Researcher: The binder covers a mostly loop-built surface, edged by strand residues, on the beta subunit of benzoate 1,2-dioxygenase from Burkholderiales.

The target sequence is MDEARRRLAGELVAREAQLLDERAWDTWLALYEDDAQFWVPTWRDEAELTQDPSQELSFMYLAGRKMLAERVFRITSGRSAASLPLPRTNHLVTGLLVTATGADSVVVHSAWSSHVYAHKDASLTTYTGRYEHVLAWSGDAFRIRRKKIILINDRLASQVDFFYL

The starting design, an 83-residue minibinder, is MDLYIRANKFLREVRKFIKKANENPSSIDFKDIKELASALEELKQLKKEAEESGEFSEENFKLLDKRIRDMEKLLAKMKKRNR

Co-folded model of the target and the binder:
């Protein structure tokens, strides 16, 4: 695998996280392929994740960039119509390992955590686990074909929105 | 037992049944029809529990609803054949 493409793959993963913290929604959406998947599997048991989001329930599964765009529209529309500010986020991504999976595709594995500050009750919640980004080369840049977010939690105490992940 | 774990365990068993029915329709008997009808009611009850808890997303309810509709169609078809 070309070393320059390997660097671009790692930079995309870092940029994706940064864009969420910056609330750069349109730029963030543009990183995704039209048919991209955004997937947070659940745990079947102590050891195994759910494997098929079309047959098993997920904490979150958004099939296609259109679904991601609908989620963005909700938070931007709600923000303009409601007085409650969006939580602030800080995503930390490290331990990136890039593996070629085809002539024009790679997988980037990483460790991740995010800290979510809710203004309403001044709470700080941490989400943590691993990422798997399947990236596809478009001729001049990588784009996200699938973002898989593996939470260490098998239960969630409160609702999780896409930009926390 | 967590609601996601219960739901996913149940969905996996229903999927196995639907696959069997599609691949070998003649193997399905009245006992299988009764089991499917019972499973459909359990899935509907589980959906009601999820609605009350607020744990499931819109996407999760879409999947549950699709599975319920698939089971209803299959059950009606099988009842008609074995009448």
């Amino acid at each position: 695998m070309d070393e320059a493409r390997r660097r671009l793959a790692g930079e995309l993963v870092a940029r994706e996280a940064q864009l969420l913290d910056e609330r750069a929604w349109d730029t963030w959406l543009a990183l995704y392929e039209d048919d991209a998947q955004f997937w947070v599997p659940t745990w079947r048991d102590e050891a195994e994740l759910t494997q098929d989001p079309s047959q098993e329930l997920s904490f979150m599964y958004l099939a296609g960039r259109k679904m991601l765009a609908e989620r963005v529209f909700r938070i931007t529309s709600g923000r303009s119509a409601a007085s409650l500010p969006l939580p602030r986020t800080n995503h930390l991504v490290t331990g990136l390992l890039v593996t070629a999976t085809g002539a024009d595709s790679v997988v980037v594995h990483s460790a991740w955590s995010s800290h979510v500050y809710a203004h309403k009750d001044a709470s700080l919640t941490t989400y943590t686990g691993r990422y798997e980004h399947v990236l596809a080369w478009s001729g001049d840049a990588f784009r996200i074909r699938r973002k898989k977010i593996i939470l260490i939690n098998d239960r969630l105490a409160s609702q999780v929105d896409f930009f926390y992940l | 037992m967590d609601l996601y774990i219960r739901a996913n365990k149940f969905l996996r068993e229903v999927r196995k049944f639907i696959k069997k029915a599609n691949e070998n329709p003649s193997s399905i008997d009245f006992k299988d029809i009764k089991e499917l009808a019972s499973a459909l009611e359990e899935l509907k009850q589980l959906k009601k529990e999820a609605e009350e808890s607020g744990e499931f997303s819109e996407e999760n309810f879409k999947l549950l609803d699709k599975r319920i509709r698939d089971m209803e169609k299959l059950l009606a078809k099988m009842k008609k054949r074995n009448r």

How do they meet?

Modeller: Every structure and binding effect here is a prediction, not an experimental finding. The binder's first and third helices lie against the target's loop from Pro53 to Ser58. Binder residues Tyr4, Asn8, Leu11, Phe56, Asn60, Leu63 and Leu64 gather around the target's Leu57, with salt bridges farther out.

Researcher: True or false: L11I strengthens binding.

Modeller: False; predicted binding gets weaker. Isoleucine still meets the target's Leu57, but the binder's Leu64 loses that contact. Branching nearer the backbone may disturb the fit. The starting design remains the parent sequence.

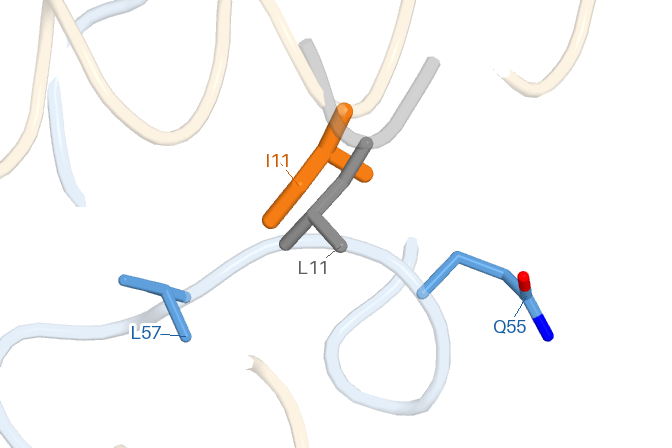
L11I near target Gln55 and Leu57, with the old side chain gray, the new one orange and target residues blue. Dashes in these pictures mark polar contacts in a single prediction; only those that persist from model to model count as bonds in the text.

Researcher: What's the verdict on E35Q?

Modeller: Neutral, with computed binding about unchanged. Neither side chain at this second-helix position keeps contact with the target, so the charge probably matters little. The swap is not kept.

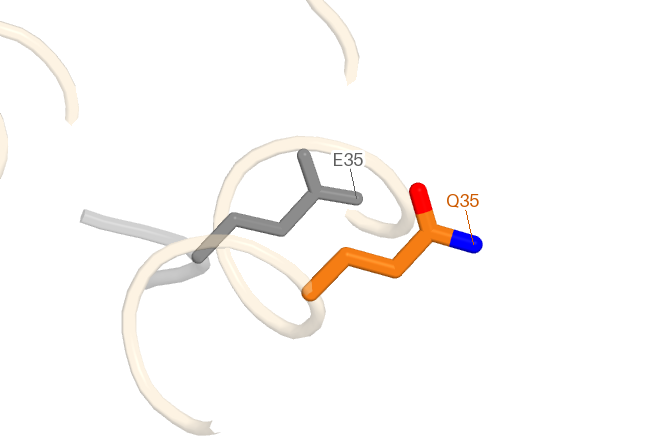
E35Q, with no target residue near enough to draw.

Researcher: How does D2E/A7Q/R12K/E59D alter the interaction?

Modeller: The predicted interaction is greatly diminished, and the candidate cannot be placed reliably. In the parent sequence, Asp2 and Ala7 only graze the target, while Arg12 and Glu59 form salt bridges to its Glu56 and Arg71. Charges are preserved, so altered reach or bulk may matter, but no single swap can be blamed.

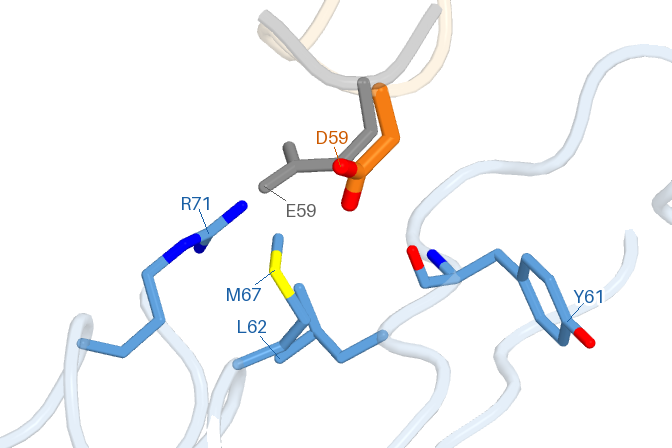
E59D near target Tyr61, Met67 and Arg71.

Researcher: How does L11F/R15H/G54Y/E59D stack up against the parent sequence?

Modeller: Behind it, as modelled. Phe11 still meets the target's Leu57, though binder Leu64 no longer does. His15 only brushes target Gln55, and Tyr54 lacks glycine's backbone hydrogen bond to target Gln159. The shorter Asp59 keeps the Arg71 salt bridge but loses Met67. These small losses may add up.

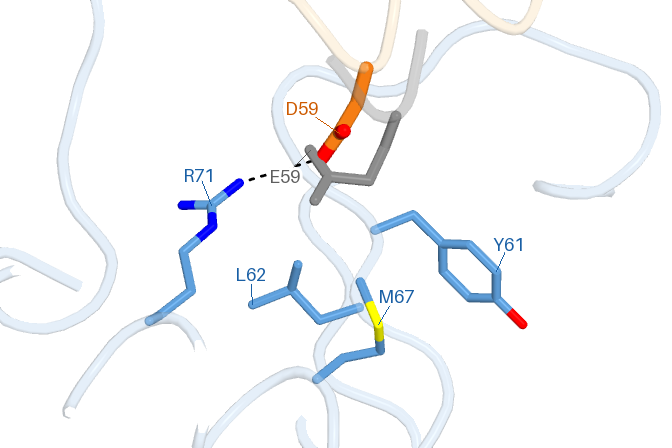
E59D with target Tyr61, Leu62, Met67 and Arg71.

Researcher: Does N22K/L46F/E59H/L63V bring stronger binding?

Modeller: No, predicted binding weakens. His59 trades target Met67 and Arg71 for a hydrogen bond to the Pro53 backbone and contact with Tyr61. Val63 lies along the same target loop as the leucine, adding Gln55. The salt bridge to target Glu56 passes from binder Arg12 to Arg15. Positions 22 and 46 make no lasting contact, and the cause of the decline is unclear.

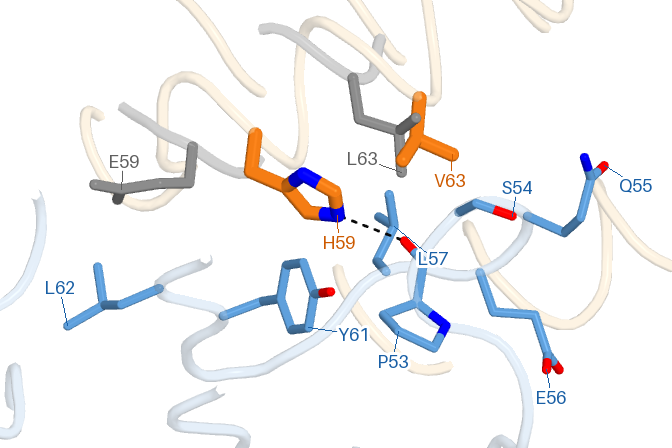
L63V and E59H beside target Pro53 to Leu57 and Tyr61.

Researcher: Choose one label for Y4Q/I5A/R12E/L64P: beneficial, detrimental or neutral.

Modeller: Strongly detrimental in the prediction, with no trustworthy bound arrangement. The candidate removes the Tyr4 ring from target Thr42 and Leu57 to Phe59, trims the marginal Ile5, and reverses the charge that paired with target Glu56. It also puts a helix-breaking proline where Leu64 met target Leu57. Any of these could contribute.

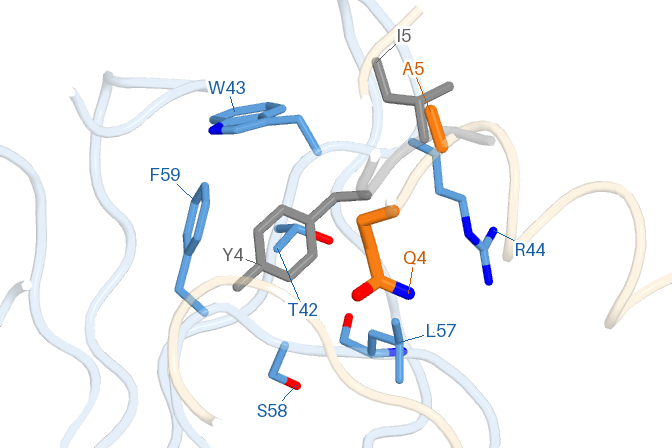
Y4Q and I5A laid onto the earlier design's pose, near target Thr42 to Arg44 and Leu57 to Phe59.

Researcher: True or false: E58R/E59A/L63S/L64F strengthens binding.

Modeller: False; computed binding is far weaker, and the placement is uncertain. The glutamates that paired with target Arg74 and Arg71 are gone, and one now carries a potentially repelling charge. Beside target Leu57, one leucine becomes small and polar and the other bulkier, which plausibly spoils the fit.

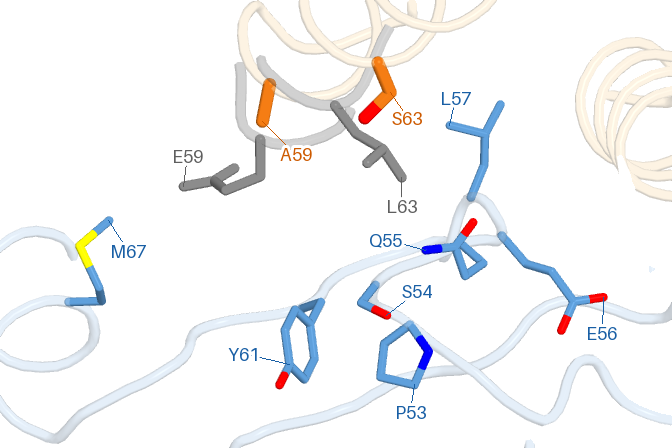
L63S and E59A near target Pro53 to Leu57, Tyr61 and Met67.

Researcher: What's the verdict on M1S/E59H/L63V/M78L?

Modeller: Favourable: predicted binding improves, and this becomes the parent sequence. His59 again exchanges its old partners for the target's Pro53 backbone and Tyr61, while Val63 rests against Gln55 to Leu57. Ser1 skims target Arg155 and Leu156, and Leu78 makes no steady contact. Binder Ile5 now reaches target Asp154, and Arg15 takes over the Glu56 salt bridge. E59H/L63V also appears in a weaker candidate, so the credit belongs to the whole set.

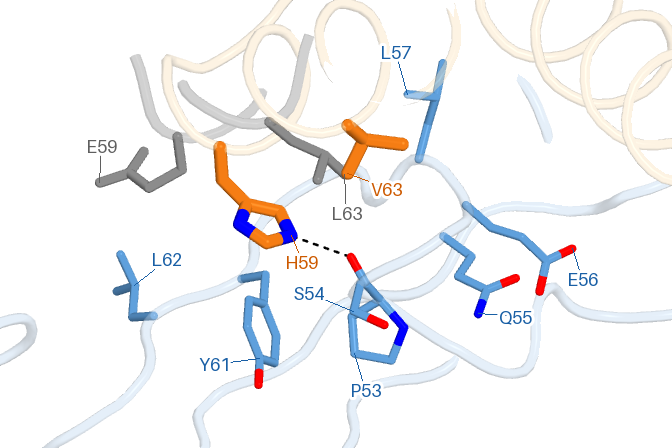
L63V and E59H with target Pro53 to Leu57, Tyr61 and Leu62.

Researcher: How does I5D alter the interaction?

Modeller: The modelled interaction is diminished. Ile5 lies against the target's Asp154 and Arg155, whereas aspartate gives up that packing and puts a negative charge near Asp154. Repulsion is a likely cost, despite added target contacts from Val63 and Leu64.

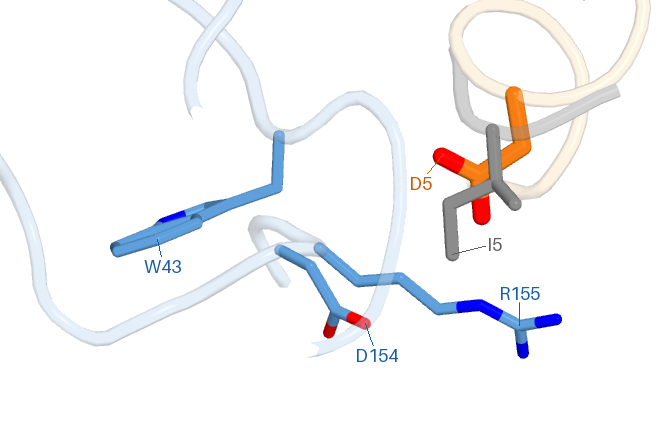
I5D near target Trp43, Asp154 and Arg155.

Researcher: How does S1Y/N8Y/F56H/R67K stack up against the parent sequence?

Modeller: Far behind in the prediction, without a dependable docking position. Binder Asn8 hydrogen-bonds to target Thr42 and the Leu57 backbone, which a bulky tyrosine would struggle to copy. His56 is more polar than the phenylalanine touching target Leu57. Ser1 and Arg67 have only glancing contacts, so the other swaps are likelier suspects, though none is isolated.

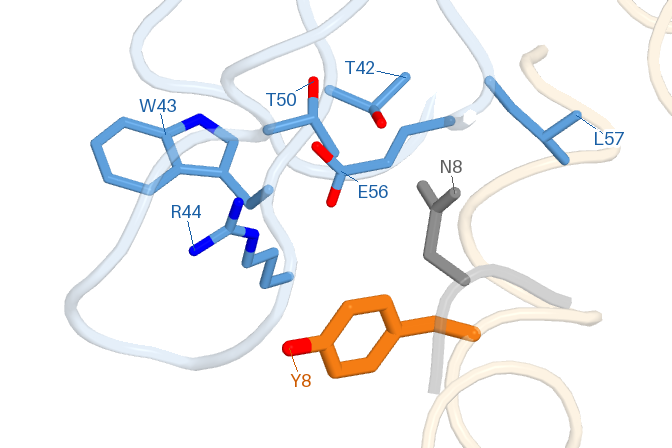
N8Y laid onto the earlier design's pose, near target Thr42 to Arg44, Glu56 and Leu57.

Researcher: Does E42N bring stronger binding?

Modeller: Yes, stronger binding is predicted, and this is the new parent sequence. The swap removes a negative charge from the second helix, but neither residue stays in touch with the target, so the contacts do not explain the gain.

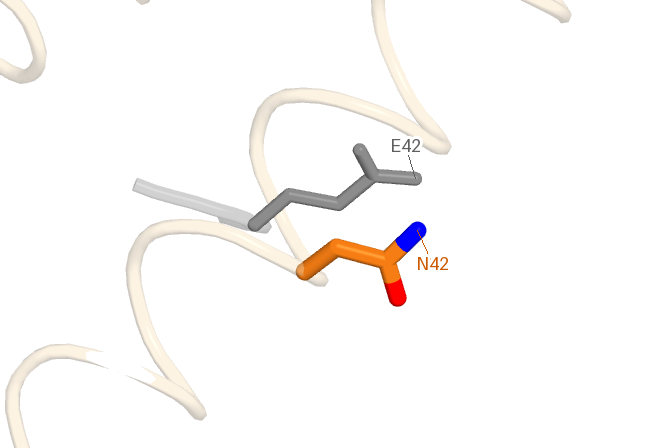
E42N, with no target residue within drawing range.

Researcher: Is R12Y beneficial, detrimental or neutral?

Modeller: Detrimental, by prediction. In the current parent sequence, Arg12 hydrogen-bonds to the backbone of target Arg44, while tyrosine just leans against that residue. Losing the bond may contribute, and Val63 gaining contact with target Leu57 does not make up the deficit.

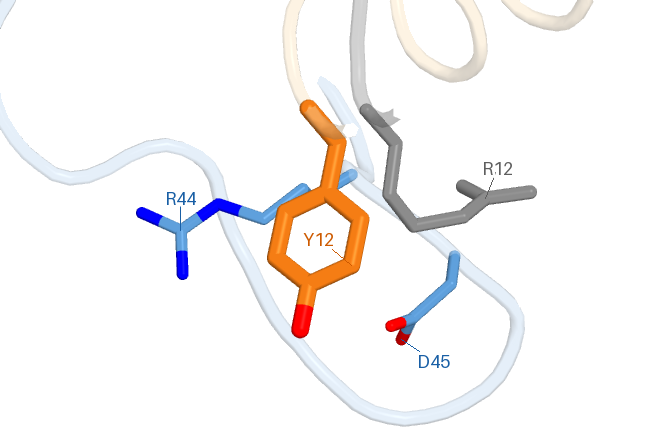
R12Y beside target Arg44 and Asp45.

Researcher: True or false: I5D strengthens binding in this parent sequence.

Modeller: False; computed binding weakens here too. Aspartate again replaces packing against target Asp154 and Arg155 with a like charge near Asp154, and binder Asn8 loses contact with target Arg44. The repeat supports the inference that acid suits this spot poorly.

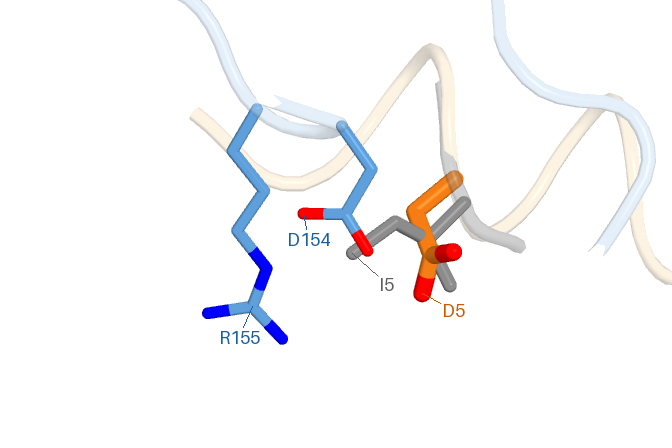
I5D next to target Asp154 and Arg155.

Researcher: What's the verdict on I5Y/L11F/R12M/R15D?

Modeller: Neutral; predicted binding is roughly level, and the parent sequence stays. Tyr5 preserves contact with target Asp154 and Arg155, and Phe11 with Leu57. Met12 touches target Arg44 without the backbone hydrogen bond. Asp15 gives up the salt bridge to target Glu56 but also ends a like-charge approach to Arg44, and binder Arg67 loses its bond to Gln55. Gains and losses may cancel, so neither Arg12 nor Arg15 looks indispensable.

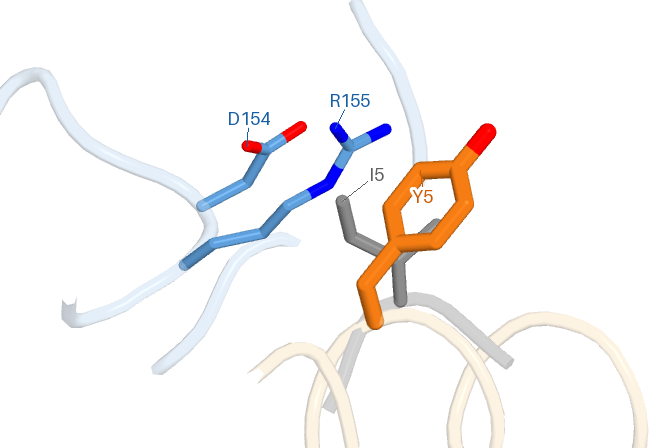
I5Y against target Asp154 and Arg155.

Researcher: How does D2S alter the interaction?

Modeller: The predicted interaction is greatly diminished. Asp2 only grazes target Arg155, and serine makes no steady contact, yet the first helix's contacts shift. Ile5 leaves Arg155, Asn8 turns from target Trp43 and Arg44 toward Leu57, and Arg12 nears the like-charged Arg44. Aspartate may help position the helix through attraction to Arg155, but so light a contact hardly explains the size of the loss.

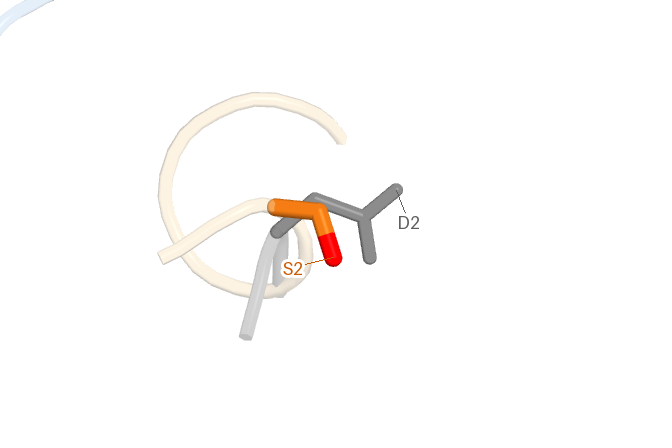
D2S, with the old binder laid onto the new pose and no target residue close enough to draw.

Researcher: Which design comes out best overall?

Modeller: The one carrying M1S/E42N/E59H/L63V/M78L, which has a confidently modelled interface and is predicted to bind better than the start.

Its sequence is SDLYIRANKFLREVRKFIKKANENPSSIDFKDIKELASALENLKQLKKEAEESGEFSEHNFKVLDKRIRDMEKLLAKLKKRNR

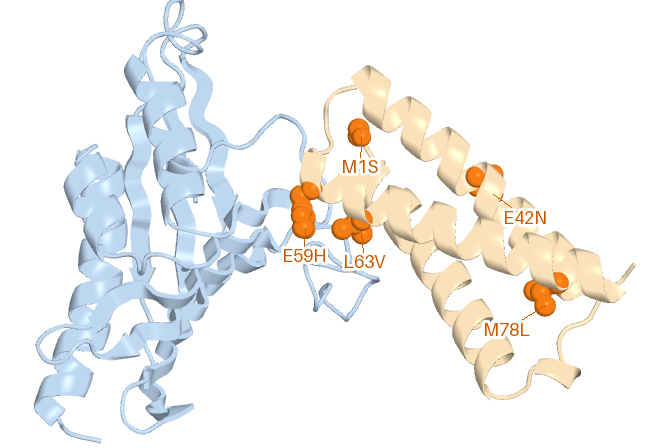
The whole final complex, with the target pale blue, the binder pale orange and side chains that differ from the start as orange spheres.

Researcher: What does this target want from a binder?

Modeller: The predictions favor nonpolar cover for the target's Leu57, from binder Leu11 and Phe56, with Asn60 alongside bonding to the Ser58 backbone. The best design also sets the Tyr4 ring against target Thr42 and Phe59, and a sizeable uncharged residue at position 5 against Asp154 and Arg155.

Around these, it uses hydrogen bonds from binder Asn8, Arg12, His59, Arg67 and the Gly54 backbone to target Thr42 and Trp43, Arg44, Pro53, Gln55 and Gln159, respectively. His59 and Val63 are favored only in some combinations. Away from the interface, asparagine is preferred to glutamate at binder position 42.

Single swaps argue against aspartate at binder position 5, isoleucine at 11, tyrosine at 12 and especially serine in place of Asp2. Candidates that replace Tyr4, Asn8 or Leu64 also fare very poorly in the predictions, though always alongside other swaps.